Designing a minibinder against a Panagrolaimus SRR1-like protein

The target is an SRR1-like domain-containing protein from Panagrolaimus, and the sequence used may be a single domain of it.

Target sequence: MSFLKERTVVQIQMYGLGHICSKTIYGPIQLAVALKLAEKFKRHYPELSMFSQEPFMLPAEIDYLKSLNVTVFDGEKFCPSRILNPKNVSNPVIIVYCIHFPPEAFEGFLEAHWNAKLLSQIIFVSNQWPNFPWGEKSFRYSKWCKSLPIVENHPAYCVTYEERRNWSAFCGTNVHTISYENAKHMIN

The binding site is formed largely by helices, with neighboring strands and loops. It combines a broad hydrophobic surface with several charged side chains. The binder is a three-helix protein of 68 residues.

Starting binder sequence: MLSKLVKEILRFLLRKAKKRAKNNKNKDEYKELAKFFEKWLKMYDDDDGDDYDDEFEDFVDKIFEILI

In silico complex, binder last:
């Protein structure tokens, strides 16, 4: 059964895109992939809204995202009130794009959204869980979620290109979801 | 190699950094950013970047297919 059957993607939230002036090209690559993700989902859900938060974002990056009608927040807090459903669809879903979330940020996000219905409406596109020290909520989520790996064996994604660092930005990328029933068990 | 979209992002950022370098209290910082973005664009001035746009589409299509 598909996760999106009879559901509506109402928002994409982008976290941790970083700044482009680092010594790696990860920021521009991650931003480009996030924009292509948004373009793909907008073809199917043309009224979805776009949100971005990154404390180290450069002013020029903010200018770029605003030119694309992306809502940009500075700061470090996570707030469920940022989830927008202005048409009051009955089965809303949001995508949280958080490829390089540190463990503390993921724990904070779960803490702010610690509700079974709400968590069952969130699709995480993120790095893998087992490589980070976890808080209690992150540990519980990892036990009850469904995780599907995205990056395997594709030449552009593979580390076999020794001088190509582009795909270390997506190494271990997974899609995580949790059913409402599993979320209820996780919380209780 | 660098995708066409990544190059467009860098060109936009370079244009904005140059504009801020003229009229901002942090103009020296924006001059350094502009030099940095120019260096990246020159480093990736190779025309082999088309393959990465297709690979980004494949990545996104995998996410979409998993969810529908």
């Amino acid at each position: 059964m598909s996760f999106l059957k009879e559901r509506t993607v109402v928002q994409i939230q982008m976290y941790g895109l970083g700044h482009i002036c680092s010594k790696t090209i990860y920021g521009p690559i991650q931003l480009a992939v996030a924009l292509k993700l948004a373009e793909k989902f907008k073809r199917h859900y043309p009224e979805l809204s776009m949100f971005s938060q990154e404390p180290f974002m450069l002013p020029a990056e903010i200018d770029y995202l605003k030119s694309l009608n992306v809502t940009v927040f500075d700061g470090e807090k996570f707030c469920p009130s940022r989830i927008l459903n202005p048409k009051n669809v009955s089965n809303p879903v949001i995508i949280v794009y958080c490829i390089h979330f540190p463990p503390e940020a993921f724990e904070g996000f779960l803490e702010a959204h610690w509700n079974a219905k709400l968590l069952s409406q969130i699709i995480f596109v993120s790095n893998q869980w087992p490589n980070f020290p976890w808080g209690e909520k992150s540990f519980r989520y990892s036990k009850w979620c469904k995780s599907l790996p995205i990056v395997e064996n594709h030449p552009a994604y593979c580390v076999t290109y020794e001088e190509r660092r582009n795909w270390s930005a997506f190494c271990g990328t997974n899609v995580h979801t949790i059913s409402y029933e599993n979320a209820k068990h996780m919380i209780n | 190699m660098l995708s066409k979209l990544v190059k467009e992002i860098l060109r936009f950022l370079l244009r904005k950094a140059k504009k801020r370098a003229k009229n901002n209290k942090n103009k020296d910082e924006y001059k350094e950013l502009a030099k940095f973005f120019e260096k990246w664009l020159k480093m990736y001035d190779d025309d082999d970047g088309d393959d990465y746009d297709d690979e980004f589409e494949d990545f996104v299509d995998k996410i979409f297919e998993i969810l529908i």

At the start, binder helix 1 lies against target Pro28, Ala32 and Tyr64, helix 2 covers target Cys21 and Ile25, and helix 3 runs past target Leu37, Lys40, Phe41 and Ile150. All structures here are computer models, and effects on binding are predicted by scoring their interfaces, not measured. Each mutant is made from the running best binder, initially the starting design, and compared with it.

1. F36L replaces a phenylalanine in helix 2 that has no persistent contact with the target. Predicted affinity rises, and this mutant becomes the running best. Leu36 only grazes target Ser22 and Lys23, while binder Leu13 and Leu33 lose contact with target Ile20 and Cys21, respectively. These contacts do not explain the gain.

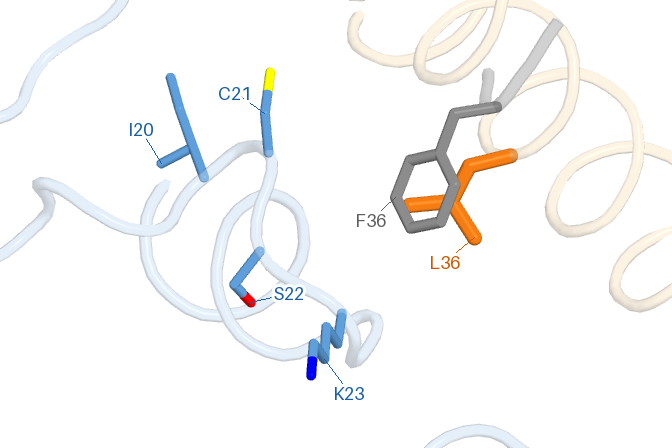
F36L beside target Ile20, Cys21, Ser22 and Lys23, with the old side chain gray, the new one orange and target residues blue. Here and below, any dashes link polar atoms that lie close in one sampled model; the description keeps to bonds found in a majority of the models.

2. Y52H changes a helix 3 tyrosine that rests on target Ala156 and Trp167. The mutant is inferior by the score and is set aside. His52 meets target Asn166 instead, and binder Ile66 loses target Ile150. The smaller, more polar ring probably cannot replace the tyrosine's packing against the tryptophan.

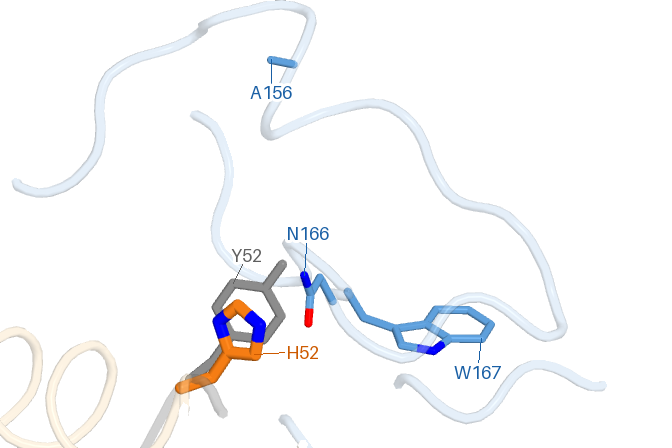
Y52H with target Ala156, Asn166 and Trp167.

3. I9M and L13K alter helix 1 together. Ile9 sits against target Leu31, Ala32 and Tyr64, and Leu13 against target Ala60 and Glu61. Predicted affinity falls sharply, and neither mutation is kept. The mutant cannot be placed reliably on the target, so its contacts are unknown. A flexible methionine and a charged lysine may disrupt the helix's hydrophobic face, but their effects cannot be separated.

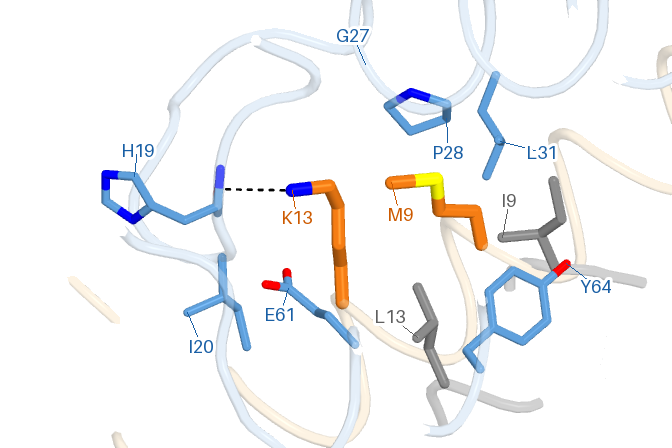
I9M and L13K with target residues including Pro28, Leu31, Glu61 and Tyr64.

4. In helix 3, F64L removes a ring that lies against target Lys40, Phe41 and His44. Predicted affinity is essentially unchanged, and the running best keeps Phe64. Leu64 touches target Leu37 and Phe41, suggesting that an aliphatic side chain can supply different but comparable hydrophobic packing.

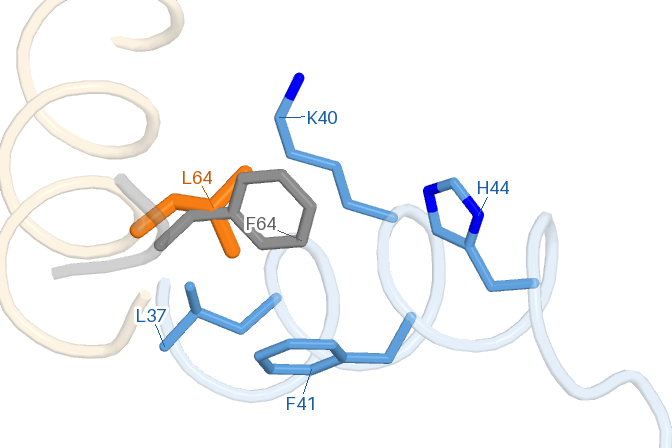
F64L with target Leu37, Lys40, Phe41 and His44.

5. This mutant combines F37L in helix 2 with E55D, F56K and D61E in helix 3. Phe37 has no regular target partner, Glu55 contacts target Tyr157 through packing and a backbone hydrogen bond, Phe56 lies against target Val33, Trp167 and Phe170, and Asp61 forms a salt bridge with target Lys40. The combination is predicted to bind more weakly and is dropped. Leu37 brushes target Ile20, Asp55 shifts to target Trp167, Lys56 meets target Asn166, and Glu61 preserves the salt bridge. Lost aromatic packing at position 56 is a plausible cause, though it is not isolated.

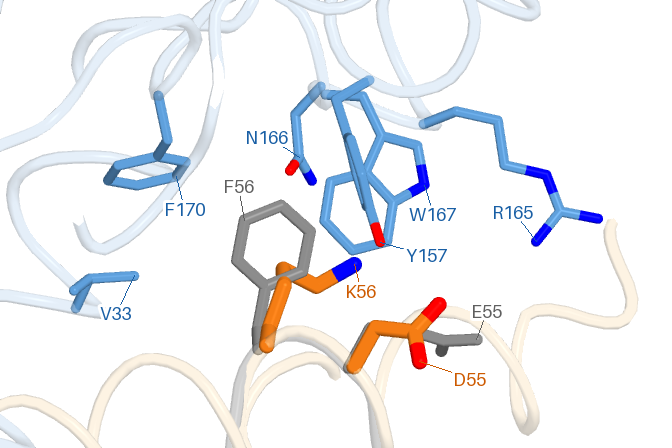
F56K and E55D with target Val33, Tyr157, Arg165, Asn166, Trp167 and Phe170.

6. R20K exchanges one positive side chain for another in helix 1, where Arg20 leans on target Pro59 and forms a salt bridge with target Asp63. By the score, the mutant is inferior, so arginine stays. Lys20 scarcely reaches the proline and makes no salt bridge. Charge alone appears insufficient, perhaps because lysine lacks arginine's reach and flat packing surface.

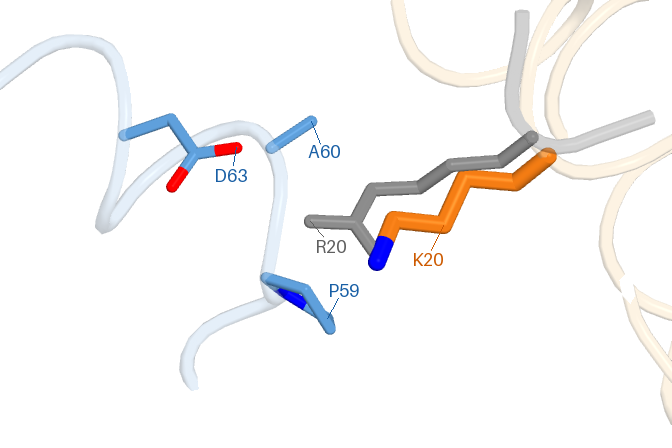
R20K with target Pro59, Ala60 and Asp63.

7. E55D is now paired with D61F, changing the helix 3 residues that engage target Tyr157 and Lys40, respectively. Predicted affinity falls, and the pair is discarded. Asp55 makes only a glancing contact with target His154, and Phe61 finds no lasting partner. Losing either the tyrosine contact or the salt bridge could account for the result.

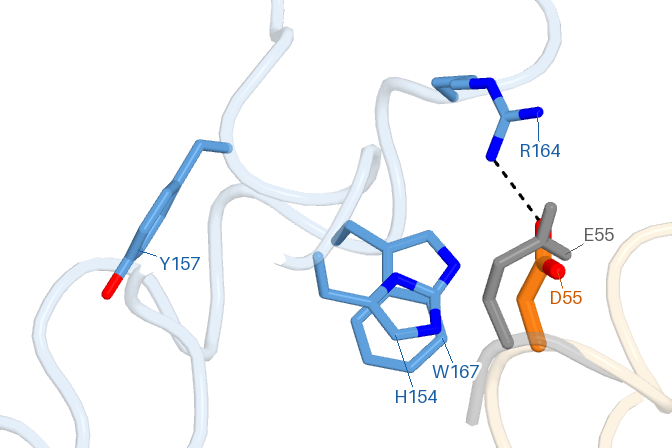
E55D with target His154, Tyr157, Arg164 and Trp167.

8. F64Q puts an amide in place of the helix 3 ring that contacts target Lys40, Phe41 and His44. This mutant is predicted to bind more weakly and is not retained. Gln64 stays against Lys40 and hydrogen-bonds to His44, but leaves Phe41. Since leucine keeps that contact and is tolerated, hydrophobic packing on target Phe41 seems worth more than the new hydrogen bond.

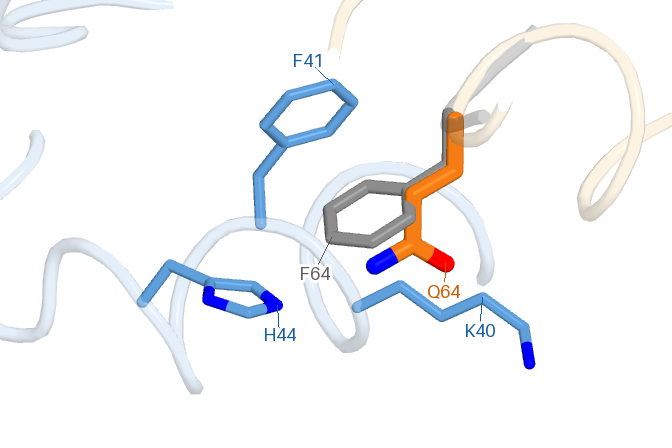
F64Q with target Lys40, Phe41 and His44.

9. D47T changes a residue in the loop between helices 2 and 3 that lightly touches target Arg165. The score barely distinguishes the two designs, and Asp47 remains. Thr47 is just as loosely associated with target Glu163 and Arg164, so this peripheral position probably contributes little.

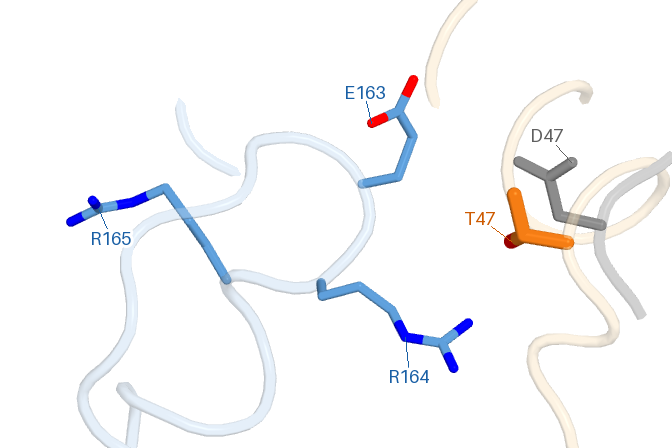
D47T with target Glu163, Arg164 and Arg165.

10. K62Q and L67I both lie in helix 3. Lys62 rests on target Ile150 and hydrogen-bonds to its backbone. Leu67 contacts target Leu4, Phe41 and Ile123, with backbone hydrogen bonds to target Ser2 and Leu4. The mutant is superior by the score, and both mutations join F36L in the running best. Gln62 only skims target Ile150 and Val151. Ile67 loses the hydrogen bonds but keeps the hydrophobic partners and adds target Ile95 and Val175. Its branched shape may fit these strand residues better, although neither mutation is tested alone.

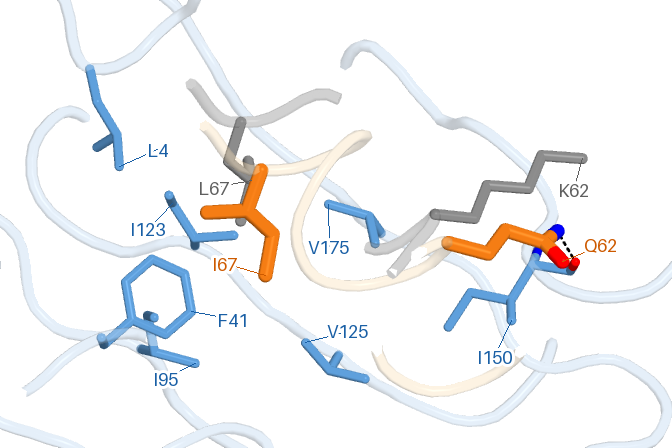
L67I and K62Q with target Leu4, Phe41, Ile95, Ile123, Val125, Ile150 and Val175.

11. Y52H returns, together with Q62S in the same helix. In the current running best, Tyr52 has no consistent target contact, and Gln62 is at the fringe of target Ile150 and Val151. Predicted affinity holds level, and the running best is unchanged. Neither new residue engages the target steadily. The contrast with mutant 2 may arise because the tyrosine now has no packing to lose.

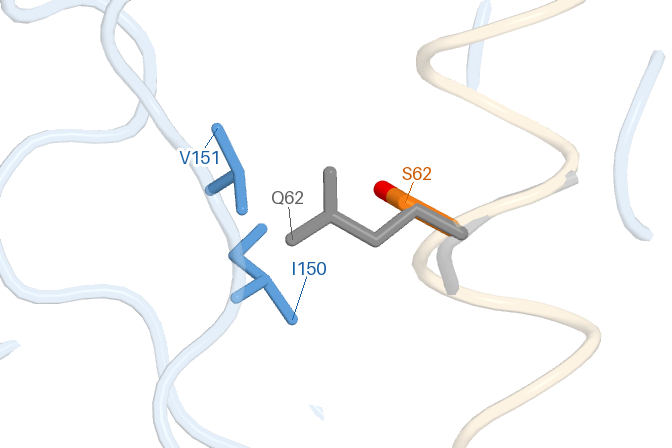
Q62S with target Ile150 and Val151.

12. Y30W in helix 2 accompanies V60D, I63Y and F64T in helix 3. Tyr30 grazes target Pro59, and Val60 sits among target Val33, Lys36, Leu37 and Lys40. Ile63 touches target Leu37 and Ile150, while Phe64 covers target Leu37, Lys40, Phe41 and His44. The mutant is predicted to bind far more weakly and is rejected. Trp30 settles on the proline and Tyr63 adds target Val125, but Asp60 and Thr64 retain only target Lys40. Polar groups on this hydrophobic face probably sacrifice packing and are costly to remove from water, though no single mutation can be blamed.

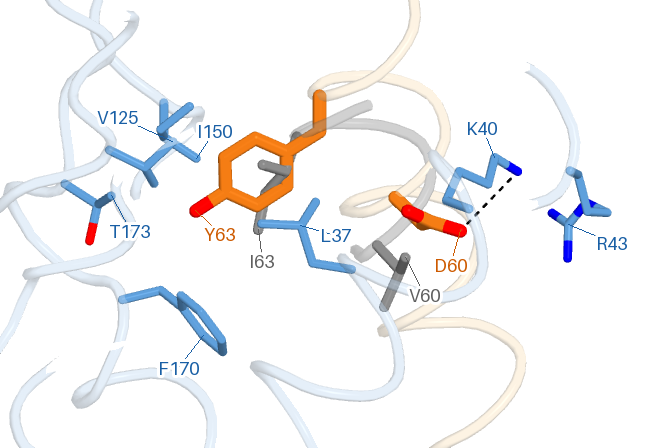
I63Y and V60D with target residues including Leu37, Lys40, Val125 and Ile150.

13. F59E replaces a helix 3 ring lodged among target Val33, Ile150 and Phe170. Predicted affinity falls, so Phe59 is kept. Glu59 contacts target Tyr157 and Phe170 but loses the valine and isoleucine, and binder Ile67 parts from target Ile95. A carboxylate is probably a poor match for these nonpolar surroundings.

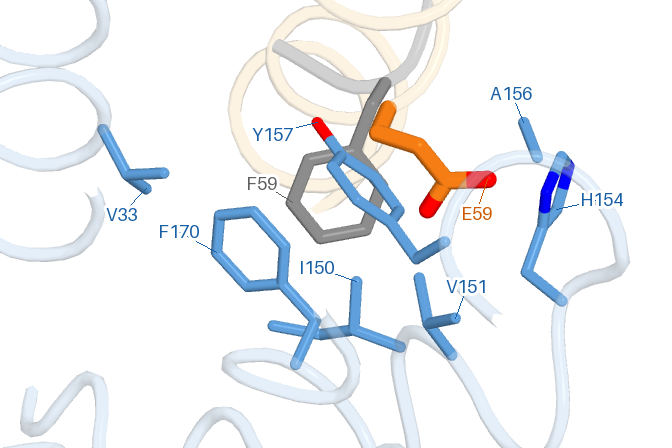
F59E with target residues including Val33, Ile150, Tyr157 and Phe170.

14. I9L substitutes an isomer for the helix 1 isoleucine that contacts target Leu31, Ala32 and Tyr64. The result is inferior by the score and is not carried forward. Leu9 trades target Ala32 for Pro28, and binder Leu2 loses target Ile25. With size and hydrophobicity nearly constant, the position of the side-chain branch seems to matter.

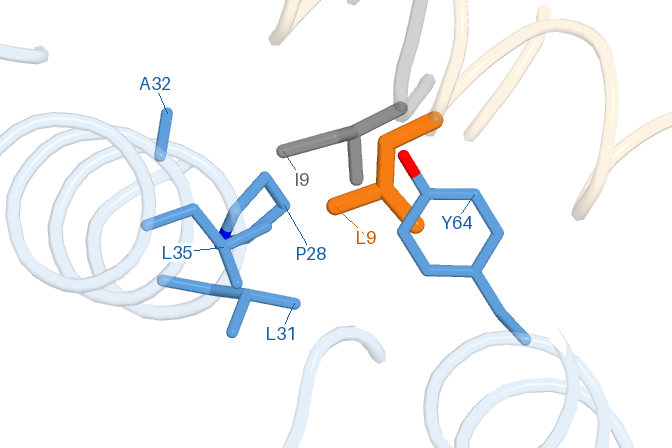
I9L with target Pro28, Leu31, Ala32, Leu35 and Tyr64.

15. F12E, R20Y, L36T and Q62S span all three helices. In helix 1, Phe12 lies on target Asp63 and Tyr64, while Arg20 touches target Pro59 and pairs with Asp63. Leu36 contacts target Lys23, and Gln62 skims target Ile150 and Val151. The mutant is predicted to bind more tightly and becomes the running best. Glu12 keeps target Tyr64, Tyr20 covers target Pro59 and Ala60, Thr36 brushes target Ser22, and Ser62 has no steady partner. Binder Lys16 now forms the salt bridge to target Asp63, and binder Leu13 gains target Tyr64. Unlike R20K, this combination preserves both proline packing and an ion pair, which may help, but the credit cannot be assigned to one mutation.

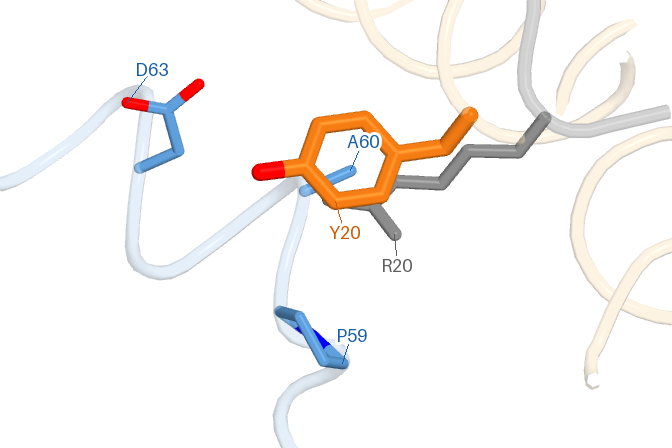
R20Y with target Pro59, Ala60 and Asp63.

16. W40Q changes the helix 2 tryptophan that lies over target Thr24 and Ile25. Predicted affinity falls, and the tryptophan is retained. Gln40 still touches Ile25 and hydrogen-bonds to the Thr24 backbone, while binder Tyr30 loses its hydrogen bond to the backbone of target Ala60. As with F64Q, a new polar contact apparently fails to repay the loss of a broad nonpolar surface.

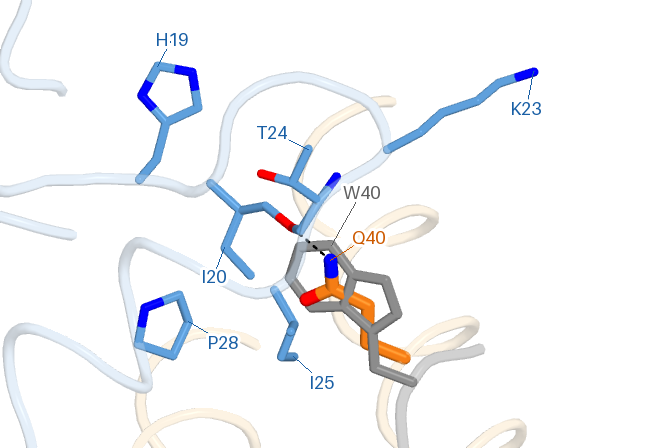
W40Q with target residues including Ile20, Thr24, Ile25 and Pro28.

The best design overall is mutant 15, which differs from the start by F12E, R20Y, F36T, K62S and L67I. It is far superior to the starting design by the score, and its interface is predicted with confidence.

Final binder sequence: MLSKLVKEILRELLRKAKKYAKNNKNKDEYKELAKTFEKWLKMYDDDDGDDYDDEFEDFVDSIFEIII

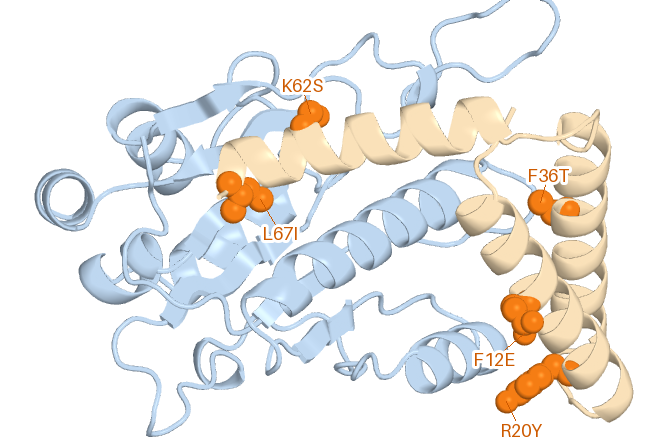
The final complex, with the target pale blue, the binder pale orange and side chains that differ from the start as orange spheres.

Against this target, the predictions favor a continuous hydrophobic face on binder helix 3. Phe59, Val60, Ile63 and Phe64 cover the surface around target Val33, Leu37, Phe41 and Ile150, with leucine an acceptable alternative at position 64. Binder Phe56 and Ile67 extend this face at either end, and binder Glu57 and Asp61 flank it with salt bridges to target lysines. Of these positions, only 59 and 64 are tested singly.

Elsewhere on the binder, the predictions favor isoleucine at position 9 against target Leu31, Ala32 and Tyr64, and tryptophan at position 40 over target Thr24 and Ile25. They also favor a side chain at position 20 that covers target Pro59, together with a positive partner for target Asp63, roles filled by binder Tyr20 and Lys16. Binder positions 36, 47 and 62 are peripheral and appear to accept small polar residues. The changes to avoid are those that put charged or polar groups in the central hydrophobic contacts, even when they add a hydrogen bond, and those that remove a salt bridge without replacing it.